# Antibody variants against a DUF2642 domain-containing protein

The target is a DUF2642 domain-containing protein from Bacteroidota, possibly a single domain of it. The site spans its N-terminal loop, one side of a helix, several strands and a loop near the C-terminus.

Target sequence: MDSRITLQVDTSFLEILESCLQQEAKVHLLIDENGLVRMEGLIDGIYKDASGTYIELKEGRRVVISTIVAVNGIFRPEYGEC

Starting antibody Fv: VH: QVQLKESGPGLVAPSQSLSITCTVSGFSLTLYIVNWVRQPPGKGLEWLGMIYLNGNTNYNSALKSRLSISKDNSKSQVFLKMNSLHTDDTARYYCARYENWGLAYWGQGTTLTVSS VL: DIQMTQSPASLSASVGETVTITCRASGNIDGELAWYQQKQGKSPQLLVYYADELEDGVPSRFSGSGSGTQYSLKINSLQPEDFGSYYCQHAFSSPLTFGGGTKLEIK

Structure prediction before any mutation:
């Protein structure tokens, strides 16, 4: 049985995204917007509002964290089951 | 500045155990997966295993009965242990940081020779 | 486990030529594939990730392509520094197996 590379217990996308912001490291995302969409860029900031926590990329693109399927090659936990 | 550096014993006898340390700097082991890869002289790359942010591990299926990967986050160290060494385990051993469906940062590697 | 079949095992070419190296996966890997260059006596260096994304600092004469089970690395207008060994690796699922490698030599 193949194991996908997923977030493990007590780890989160937010922690990874905060690290990318601090280190000015490019982030690579898979996002579920009626199908999987690839997106990449530098994070300008991480914010929270009534709709949830989101990131803004430097070119102004806004991504709500709940729509993210993978960050930097690490999938959301539900992708670990076959 | 991201760096990884392997250190190990260099020469070990057959049937003994190997312990190699990967010391990292410029990033936290709580935020990145680290992989181990080896390369026998004149041969290709062989993936050995990886350790996740929380310490969970995955191993090469053929080697997993002999492999153990662990880490100490506070010391910025990842450890590779391999038991019951054979001469076929002679190789250069690398640690590398996983990101973006690839291994973007590699150590320089450390050579292990298994010989009587 | 997903196996990677890389071809050719060795390749001779001249400076200025264009070459293509291929990898086939034994199962679908959804583009989750990396390419590495390794010069003699050095650590591998990532060239391409996610099948077709060029790592920062890698010359634009390198390009990756493919989908499903079939993937290629193309090197346009070979330069003297491009000779060495090349490896593919999938990152679809554990174990993250490598291809057998391609040694690229000066003709």
């Amino acid at each position: 049985m193949d194991s996908r590379i997923t977030l493990q217990v007590d780890t989160s996308f937010l922690e990874i995204l905060e690290s990318c912001l601090q280190q000015e490291a490019k982030v690579h995302l898979l996002i579920d917007e009626n199908g999987l969409v690839r997106m990449e860029g530098l994070i300008d900031g991480i914010y929270k509002d009534a709709s949830g926590t989101y990131i803004e990329l430097k070119e102004g693109r806004r991504v709500v964290i709940s729509t993210i399927v993978a960050v930097n090659g690490i999938f959301r936990p539900e992708y670990g089951e076959c | 500045q991201v760096q990884l550096k392997e250190s190990g014993p260099g020469l070990v006898a057959p049937s003994q155990s190997l312990s190699i340390t990967c010391t990292v700097s410029g990033f936290s082991l709580t935020l990145y997966i680290v992989n181990w890869v080896r390369q026998p002289p004149g041969k290709g790359l062989e993936w050995l295993g990886m350790i996740y942010l929380n310490g969970n591990t995955n191993y090469n299926s053929a080697l997993k009965s002999r492999l153990s990967i662990s880490k100490d986050n506070s010391k910025s160290q990842v450890f590779l242990k391999m038991n019951s060494l054979h001469t076929d385990d002679t190789a250069r051993y690398y640690c590398a940081r996983y990101e973006n469906w690839g291994l973007a940062y590699w150590g320089q590697g450390t050579t292990l020779t298994v010989s009587s | 486990d997903i196996q990677m079949t890389q071809s050719p095992a060795s390749l001779s070419a001249s400076v200025g030529e264009t070459v293509t190296i291929t990898c086939r996966a034994s199962g679908n890997i959804d583009g989750e594939l990396a390419w590495y260059q390794q010069k003699q006596g050095k650590s591998p260096q990532l060239l391409v990730y996610y099948a077709d994304e060029l790592e920062d600092g890698v010359p634009s004469r390198f390009s990756g392509s493919g989908s499903g089970t079939q993937y290629s690395l193309k090197i346009n207008s070979l330069q003297p520094e491009d000779f060495g060994s090349y490896y593919c690796q999938h990152a679809f699922s554990s174990p993250l197996t490598f291809g057998g490698g391609t040694k690229l030599e000066i003709k």

Nothing here is measured: structures and outcomes alike are computed predictions. Numbering is sequential along each chain and follows no antibody scheme. Each mutant is built on the running best, initially the starting Fv, and compared with it. Changes carry forward only where stated.

## Heavy-chain p.Tyr52Thr / light-chain p.Tyr50Val

Would the p.Tyr52Thr/p.Tyr50Val mutant hurt the binder's grip on the target?

Prediction: Yes, binding is expected to weaken greatly. Heavy-chain Tyr52 in CDR-H2 rests against target Gln8, a contact threonine loses, and nearby heavy-chain Asn54 loses its hydrogen bond to the target Val9 backbone. In CDR-L2, light-chain Val50 still touches target Arg38 but gives up the backbone hydrogen bond to it and the contact with target Leu30. Removing both rings probably leaves the interface underfilled.

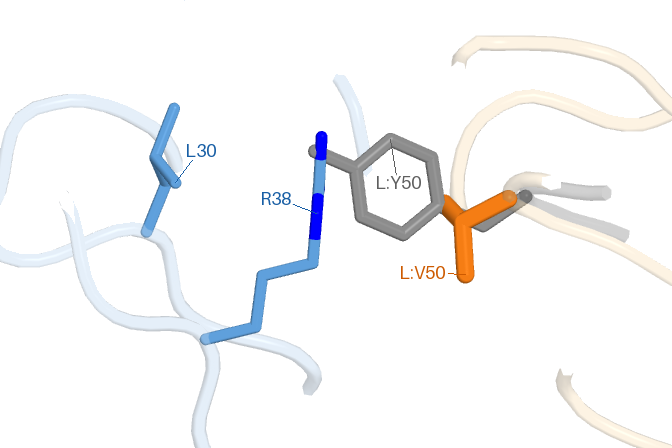
Light-chain p.Tyr50Val beside target Leu30 and Arg38, with the old side chain gray, the new one orange and target residues blue. Dashes in these pictures mark polar contacts in a single prediction; the text counts only contacts that most of the models share.

## Heavy-chain p.Leu31Tyr/p.Leu53Ile

What does p.Leu31Tyr/p.Leu53Ile mean for target engagement?

Prediction: Probably no change in engagement. Heavy-chain Tyr31 in CDR-H1 keeps leucine's contact with target Ser19 and adds target Glu15. Heavy-chain Ile53 in CDR-H2, similar to leucine in size and hydrophobicity, meets the same target residues, Thr11 and Ile16.

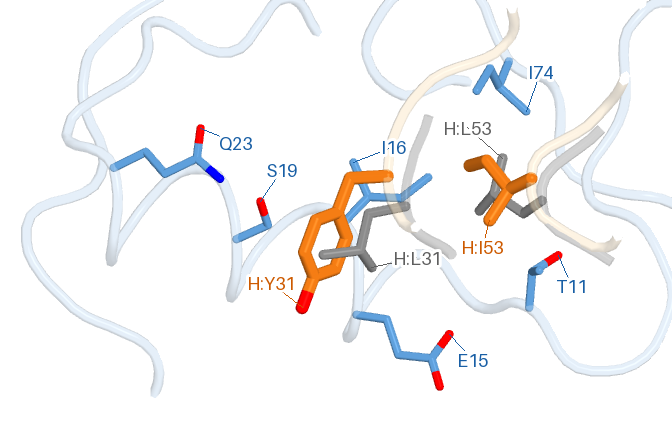
Heavy-chain p.Leu31Tyr/p.Leu53Ile with target Thr11, Glu15, Ile16 and Ser19.

## Heavy-chain p.Tyr52Pro / light-chain p.Tyr50Phe

Is p.Tyr52Pro/p.Tyr50Phe worth making?

Prediction: Probably not; binding is predicted to fall. Light-chain Phe50 preserves tyrosine's contacts. Heavy-chain Pro52 loses target Gln8, while heavy-chain Asn54 and Asn56 lose their hydrogen bonds to target Val9 and Gln8. Proline may distort CDR-H2, though the pair does not isolate its effect.

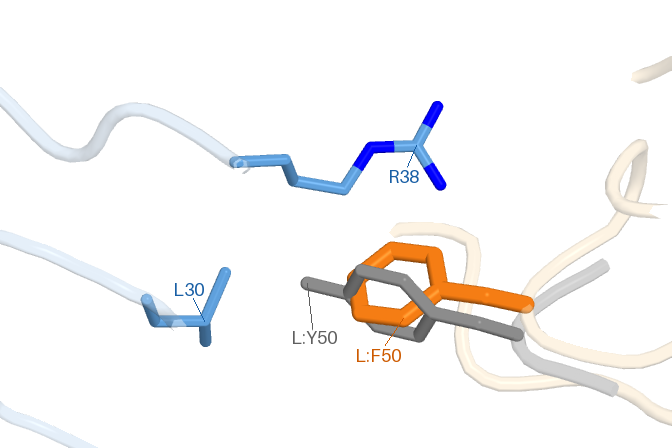
Light-chain p.Tyr50Phe with target Leu30 and Arg38.

## Heavy-chain p.Trp101Ser / light-chain p.Asp52Gln

Does p.Trp101Ser/p.Asp52Gln confer improved recognition of the target?

Prediction: No, modelled recognition worsens sharply. Heavy-chain Trp101 in CDR-H3 covers a hydrophobic patch of target Leu30, Ala70, Gly73 and Phe75, whereas the small, polar serine makes no lasting contact. Neutral light-chain Gln52 in CDR-L2 loses aspartate's salt bridge to target Arg38. Either loss could contribute.

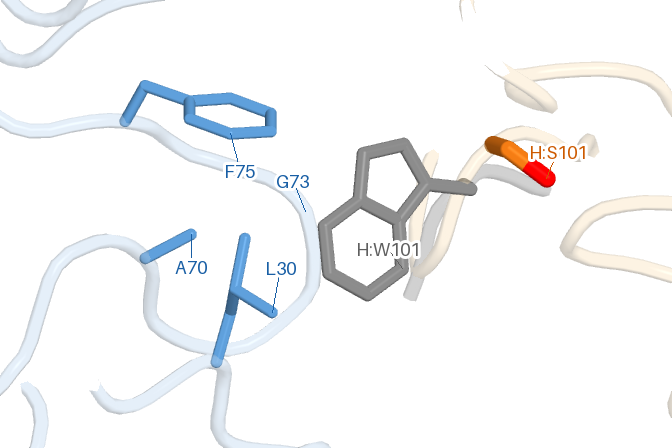
Heavy-chain p.Trp101Ser with target Leu30, Ala70, Gly73 and Phe75.

## Heavy-chain p.Asn100Gln / light-chain p.Ser93Thr

Would p.Asn100Gln/p.Ser93Thr loosen the binder's grip?

Prediction: No, computed binding holds steady. Heavy-chain Gln100 in CDR-H3, a longer amide, retains the hydrogen bonds to target His28 and the target Asn72 backbone, despite less packing against the latter. Light-chain Thr93 in CDR-L3 lies along target Asp2, Ser3 and Arg4, just as serine does.

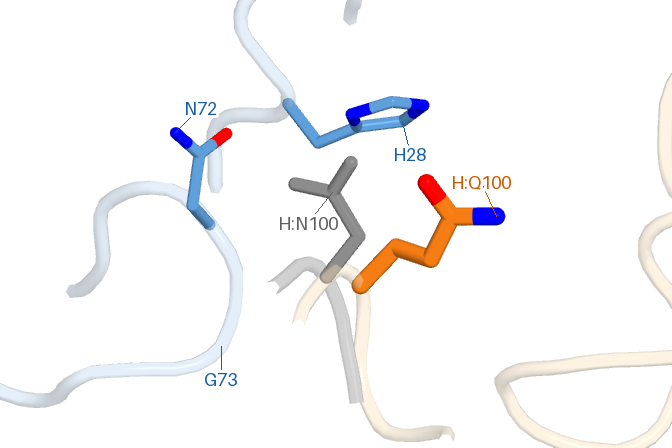
Heavy-chain p.Asn100Gln with target His28, Asn72 and Gly73.

## Heavy-chain p.Arg97Gly / light-chain p.Asp56His

How does p.Arg97Gly/p.Asp56His affect target engagement?

Prediction: Weaker engagement is expected. Light-chain Asp56 in CDR-L2 forms a salt bridge with target Lys26 that histidine does not replace. Heavy-chain position 97, at the base of CDR-H3, has no stable target contact before or after, so any effect of glycine is presumably indirect, perhaps through a looser loop.

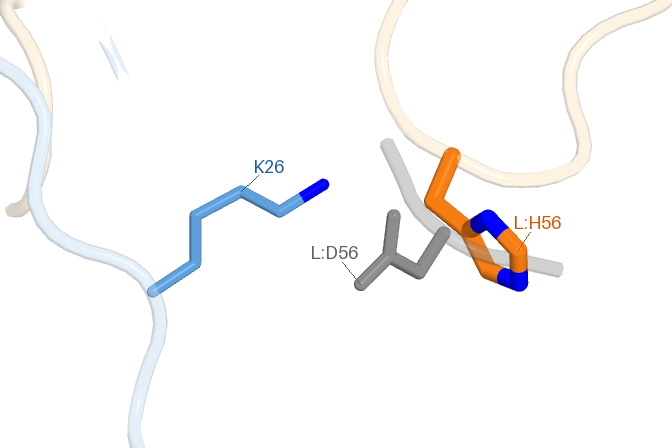
Light-chain p.Asp56His with target Lys26.

## Heavy-chain p.Leu31Phe/p.Tyr52Trp

Is p.Leu31Phe/p.Tyr52Trp worth a try?

Prediction: Probably not; a large drop in binding is predicted. Heavy-chain Phe31 extends from target Ser19 to Glu15 and Ile16, and heavy-chain Trp52 from target Gln8 to Ile5 and Thr6. Meanwhile, light-chain Tyr50 loses its backbone hydrogen bond to target Arg38, and light-chain Ser93 leaves target Arg4. The added bulk may shift the fit, but the contacts do not explain so large a drop.

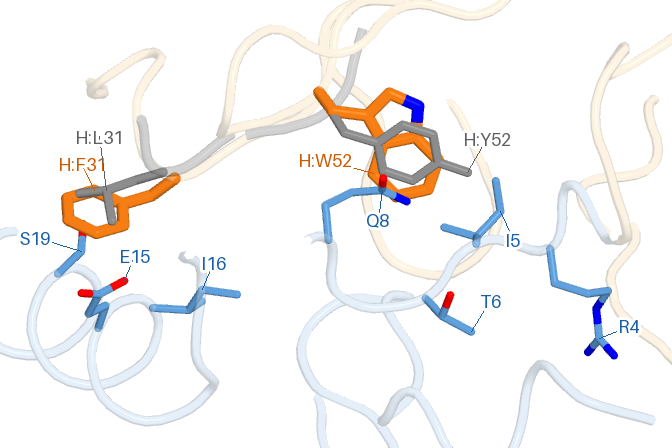
Heavy-chain p.Leu31Phe/p.Tyr52Trp with target Ile5, Thr6, Gln8, Glu15, Ile16 and Ser19.

## Light-chain p.Glu32Phe/p.Glu53Leu

Does p.Glu32Phe/p.Glu53Leu improve recognition of the target?

Prediction: No; modelled recognition is about the same. Light-chain Phe32 in CDR-L1 trades a salt bridge with target Arg4 for contact with target Leu30, still touching target Phe75. Light-chain Leu53 in CDR-L2 replaces a salt bridge to target Arg38 with packing and removes a negative charge near target Glu40. That relief, plus a new bridge from light-chain Asp30 to target Arg4, may offset the losses.

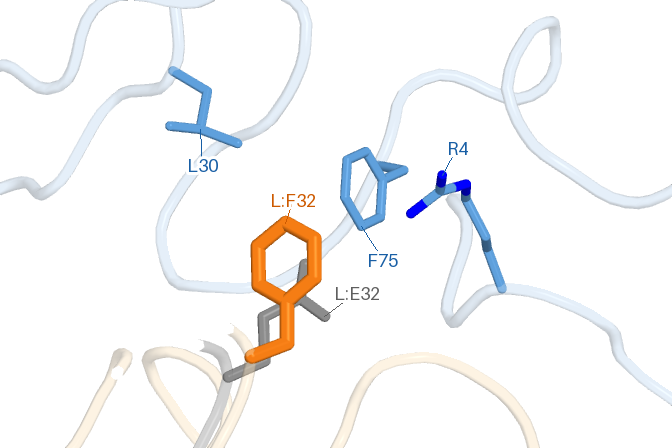
Light-chain p.Glu32Phe with target Arg4, Leu30 and Phe75.

## Heavy-chain p.Met50Ala/p.Asn100Thr

Would p.Met50Ala/p.Asn100Thr hurt the binder's hold on the target?

Prediction: Yes, much weaker binding is expected. Heavy-chain Met50 in CDR-H2 makes a hydrophobic contact with target Ile5, which alanine seems too short to reach. Heavy-chain Thr100 still touches target His28 but lacks asparagine's hydrogen bonds to it and to the target Asn72 backbone. The two effects cannot be separated.

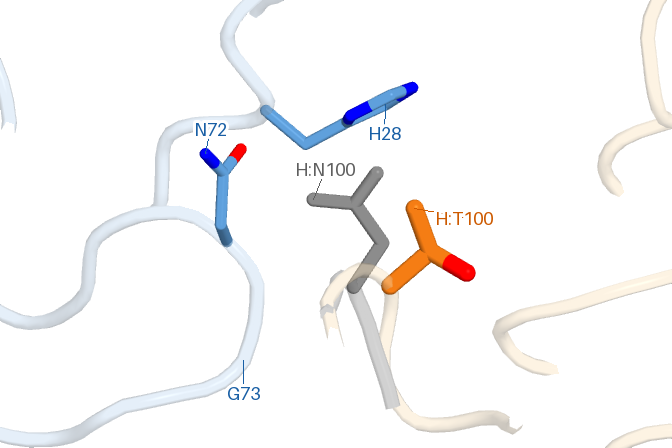
Heavy-chain p.Asn100Thr with target His28, Asn72 and Gly73.

## Heavy-chain p.Leu53Phe / light-chain p.Ser94Asp

What is the consequence of p.Leu53Phe/p.Ser94Asp for target engagement?

Prediction: Engagement is expected to weaken. Heavy-chain Phe53 keeps target Thr11 but exchanges target Ile16 for Ile74. Light-chain Asp94 in CDR-L3 retains the backbone hydrogen bond with target Ser3, though its charge may sit poorly near target Asp2. Target Arg4 gains a salt bridge to light-chain Asp30 but loses a hydrogen bond to light-chain Phe92 and contact with light-chain Ser93.

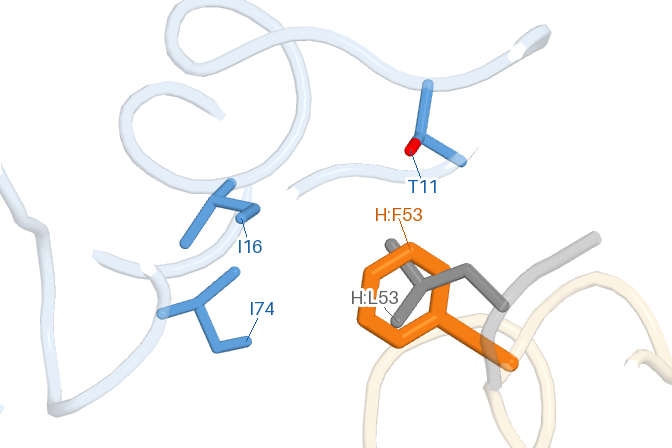
Heavy-chain p.Leu53Phe with target Thr11, Ile16 and Ile74.

## Heavy-chain p.Tyr52Asn / light-chain p.Ser93Thr

Is p.Tyr52Asn/p.Ser93Thr worthwhile for the binder?

Prediction: Probably not; predicted binding declines. Heavy-chain Asn52 hydrogen-bonds to the target Thr6 backbone but leaves target Gln8, and its loop neighbours lose interactions with target Val9, Thr11 and Ile16. Light-chain Thr93 loses target Arg4. That threonine is tolerated in an earlier pair, which suggests, without proving, that the cost lies in CDR-H2.

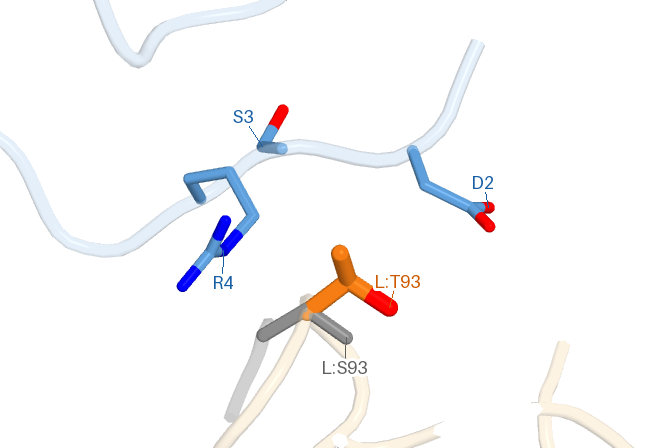
Light-chain p.Ser93Thr with target Asp2, Ser3 and Arg4.

## Heavy-chain p.Tyr32Phe/p.Arg97Leu

Does p.Tyr32Phe/p.Arg97Leu confer better recognition?

Prediction: No, computed recognition worsens. Neither heavy-chain position, 32 in CDR-H1 or 97 in CDR-H3, touches the target consistently before or after. The only lost contact, between light-chain Ser93 and target Arg4, explains little. Both mutants replacing heavy-chain Arg97 fare worse, so it may support the loop, although neither tests it alone.

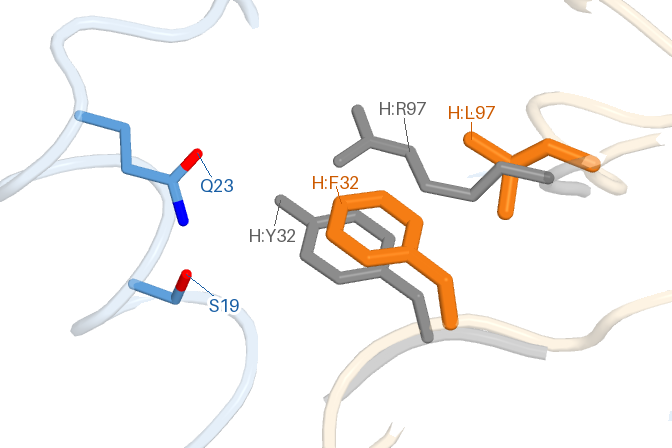
Heavy-chain p.Tyr32Phe/p.Arg97Leu with target Ser19 and Gln23.

## Heavy-chain p.Tyr98Phe / light-chain p.Ser94Val

Would p.Tyr98Phe/p.Ser94Val hurt the binder's grip?

Prediction: No, the grip is expected to improve, and both changes enter the running best. Heavy-chain Phe98 in CDR-H3 stays against target Ile5 and Gly73, without tyrosine's hydrogen bond to the latter's backbone. Light-chain Val94 keeps the backbone bond with target Ser3. Light-chain Tyr49 switches its hydrogen bond from target His28 to Glu40, and heavy-chain Asn100 loses its hydrogen bonds. Less polar side chains may suit the surroundings of target Ile5, but the contacts do not clearly explain the gain.

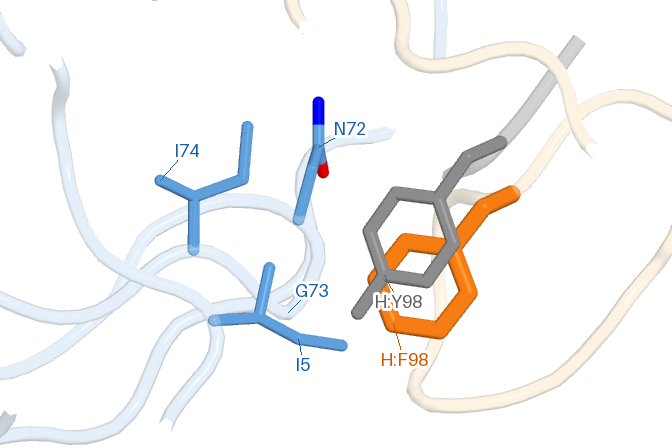
Heavy-chain p.Tyr98Phe with target Ile5, Asn72, Gly73 and Ile74.

## Heavy-chain p.Phe98Tyr / light-chain p.Glu32Phe

What does p.Phe98Tyr/p.Glu32Phe do to target engagement?

Prediction: Probably no change, so the running best stands. Heavy-chain Tyr98 restores the hydrogen bond to target Gly73, while light-chain Phe32 again trades the salt bridge with target Arg4 for contact with target Leu30. This hints that the previous gain need not depend on heavy-chain Phe98, though the two changes here could cancel.

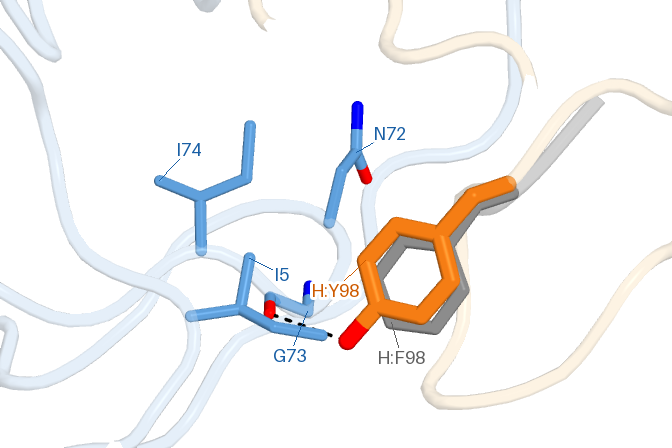
Heavy-chain p.Phe98Tyr with target Ile5, Asn72, Gly73 and Ile74.

## Light-chain p.Tyr49Trp/p.Tyr50Gly

Is p.Tyr49Trp/p.Tyr50Gly worth making?

Prediction: Probably not; predicted binding falls steeply. Light-chain Trp49, in the framework, keeps target His28 and reaches target Arg38 but loses the hydrogen bond to target Glu40. Light-chain Gly50 retains the backbone bond to target Arg38, with no ring to lay against it. As with valine earlier, the missing ring is a plausible but unisolated cause.

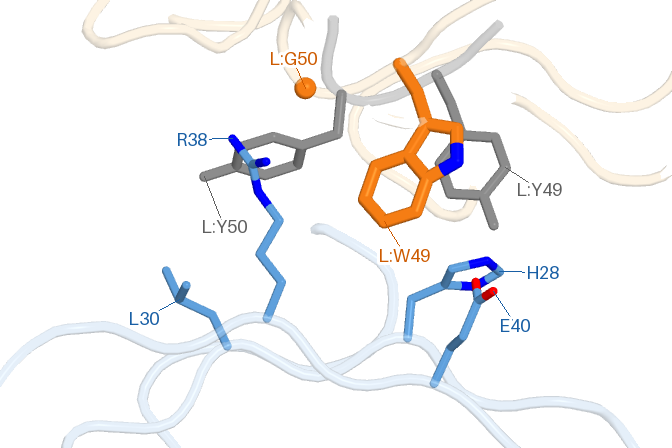
Light-chain p.Tyr49Trp/p.Tyr50Gly with target His28, Leu30, Arg38 and Glu40.

## Heavy-chain p.Leu31Thr/p.Tyr52Gln

Does p.Leu31Thr/p.Tyr52Gln confer improved recognition?

Prediction: Yes, modelled recognition improves, and both changes join the running best. Where leucine only touches target Ser19, heavy-chain Thr31 also hydrogen-bonds to it and meets target Ile16, a good match for a side chain bearing both hydroxyl and methyl. Heavy-chain Gln52 keeps contact with target Gln8, perhaps offering the reach that threonine, proline and asparagine lack without tryptophan's bulk. Heavy-chain Leu53 gains target Ile74, and light-chain Asp30 forms a salt bridge with target Arg4. Neither change can be credited alone.

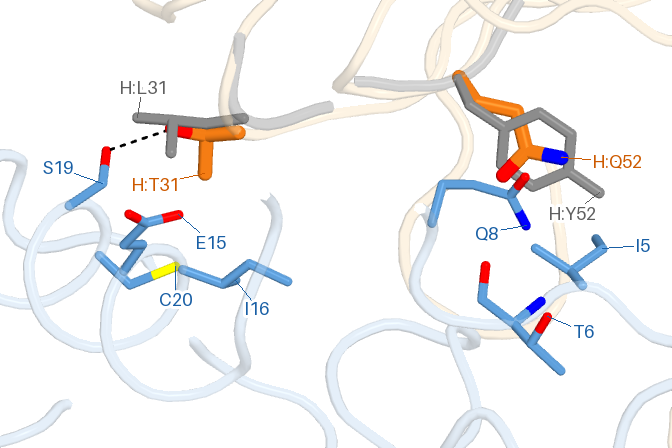
Heavy-chain p.Leu31Thr/p.Tyr52Gln with target Gln8, Ile16 and Ser19.

## The resulting design

The overall best carries heavy-chain p.Leu31Thr/p.Tyr52Gln/p.Tyr98Phe and light-chain p.Ser94Val. It is predicted to be far better than the starting Fv, and its interface is modelled with confidence.

Final sequence: VH: QVQLKESGPGLVAPSQSLSITCTVSGFSLTTYIVNWVRQPPGKGLEWLGMIQLNGNTNYNSALKSRLSISKDNSKSQVFLKMNSLHTDDTARYYCARFENWGLAYWGQGTTLTVSS VL: DIQMTQSPASLSASVGETVTITCRASGNIDGELAWYQQKQGKSPQLLVYYADELEDGVPSRFSGSGSGTQYSLKINSLQPEDFGSYYCQHAFSVPLTFGGGTKLEIK

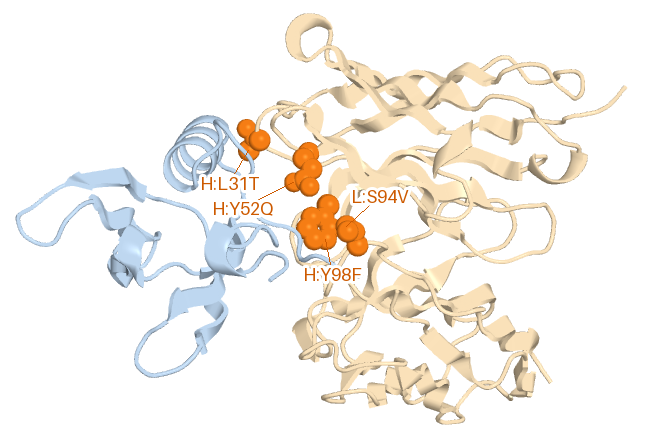
The whole final complex, with the target pale blue, the binder pale orange and side chains that differ from the start as orange spheres.

## What does this target want from a binder?

Because every mutant pairs two changes, preferences at single positions are inferences. The predictions favor a hydrophobic centre: heavy-chain Trp101 over target Leu30, Ala70 and Phe75, with heavy-chain Met50 and an aromatic ring at heavy-chain 98 against target Ile5. They also favor a ring at light-chain 50 beside target Arg38, and acids at light-chain 52 and 56 facing target Arg38 and Lys26.

Around this centre, the favored heavy-chain residues are a small hydrogen-bonding threonine at 31, glutamine or tyrosine at 52 to reach target Gln8, an aliphatic side chain at 53 and an amide at 100. At light-chain 94, nonpolar valine accompanies a gain and aspartate a loss.

The predictions argue against shrinking the central side chains, placing short residues or tryptophan at heavy-chain 52, and replacing heavy-chain Arg97. Added bulk can touch more of this target without improving predicted binding.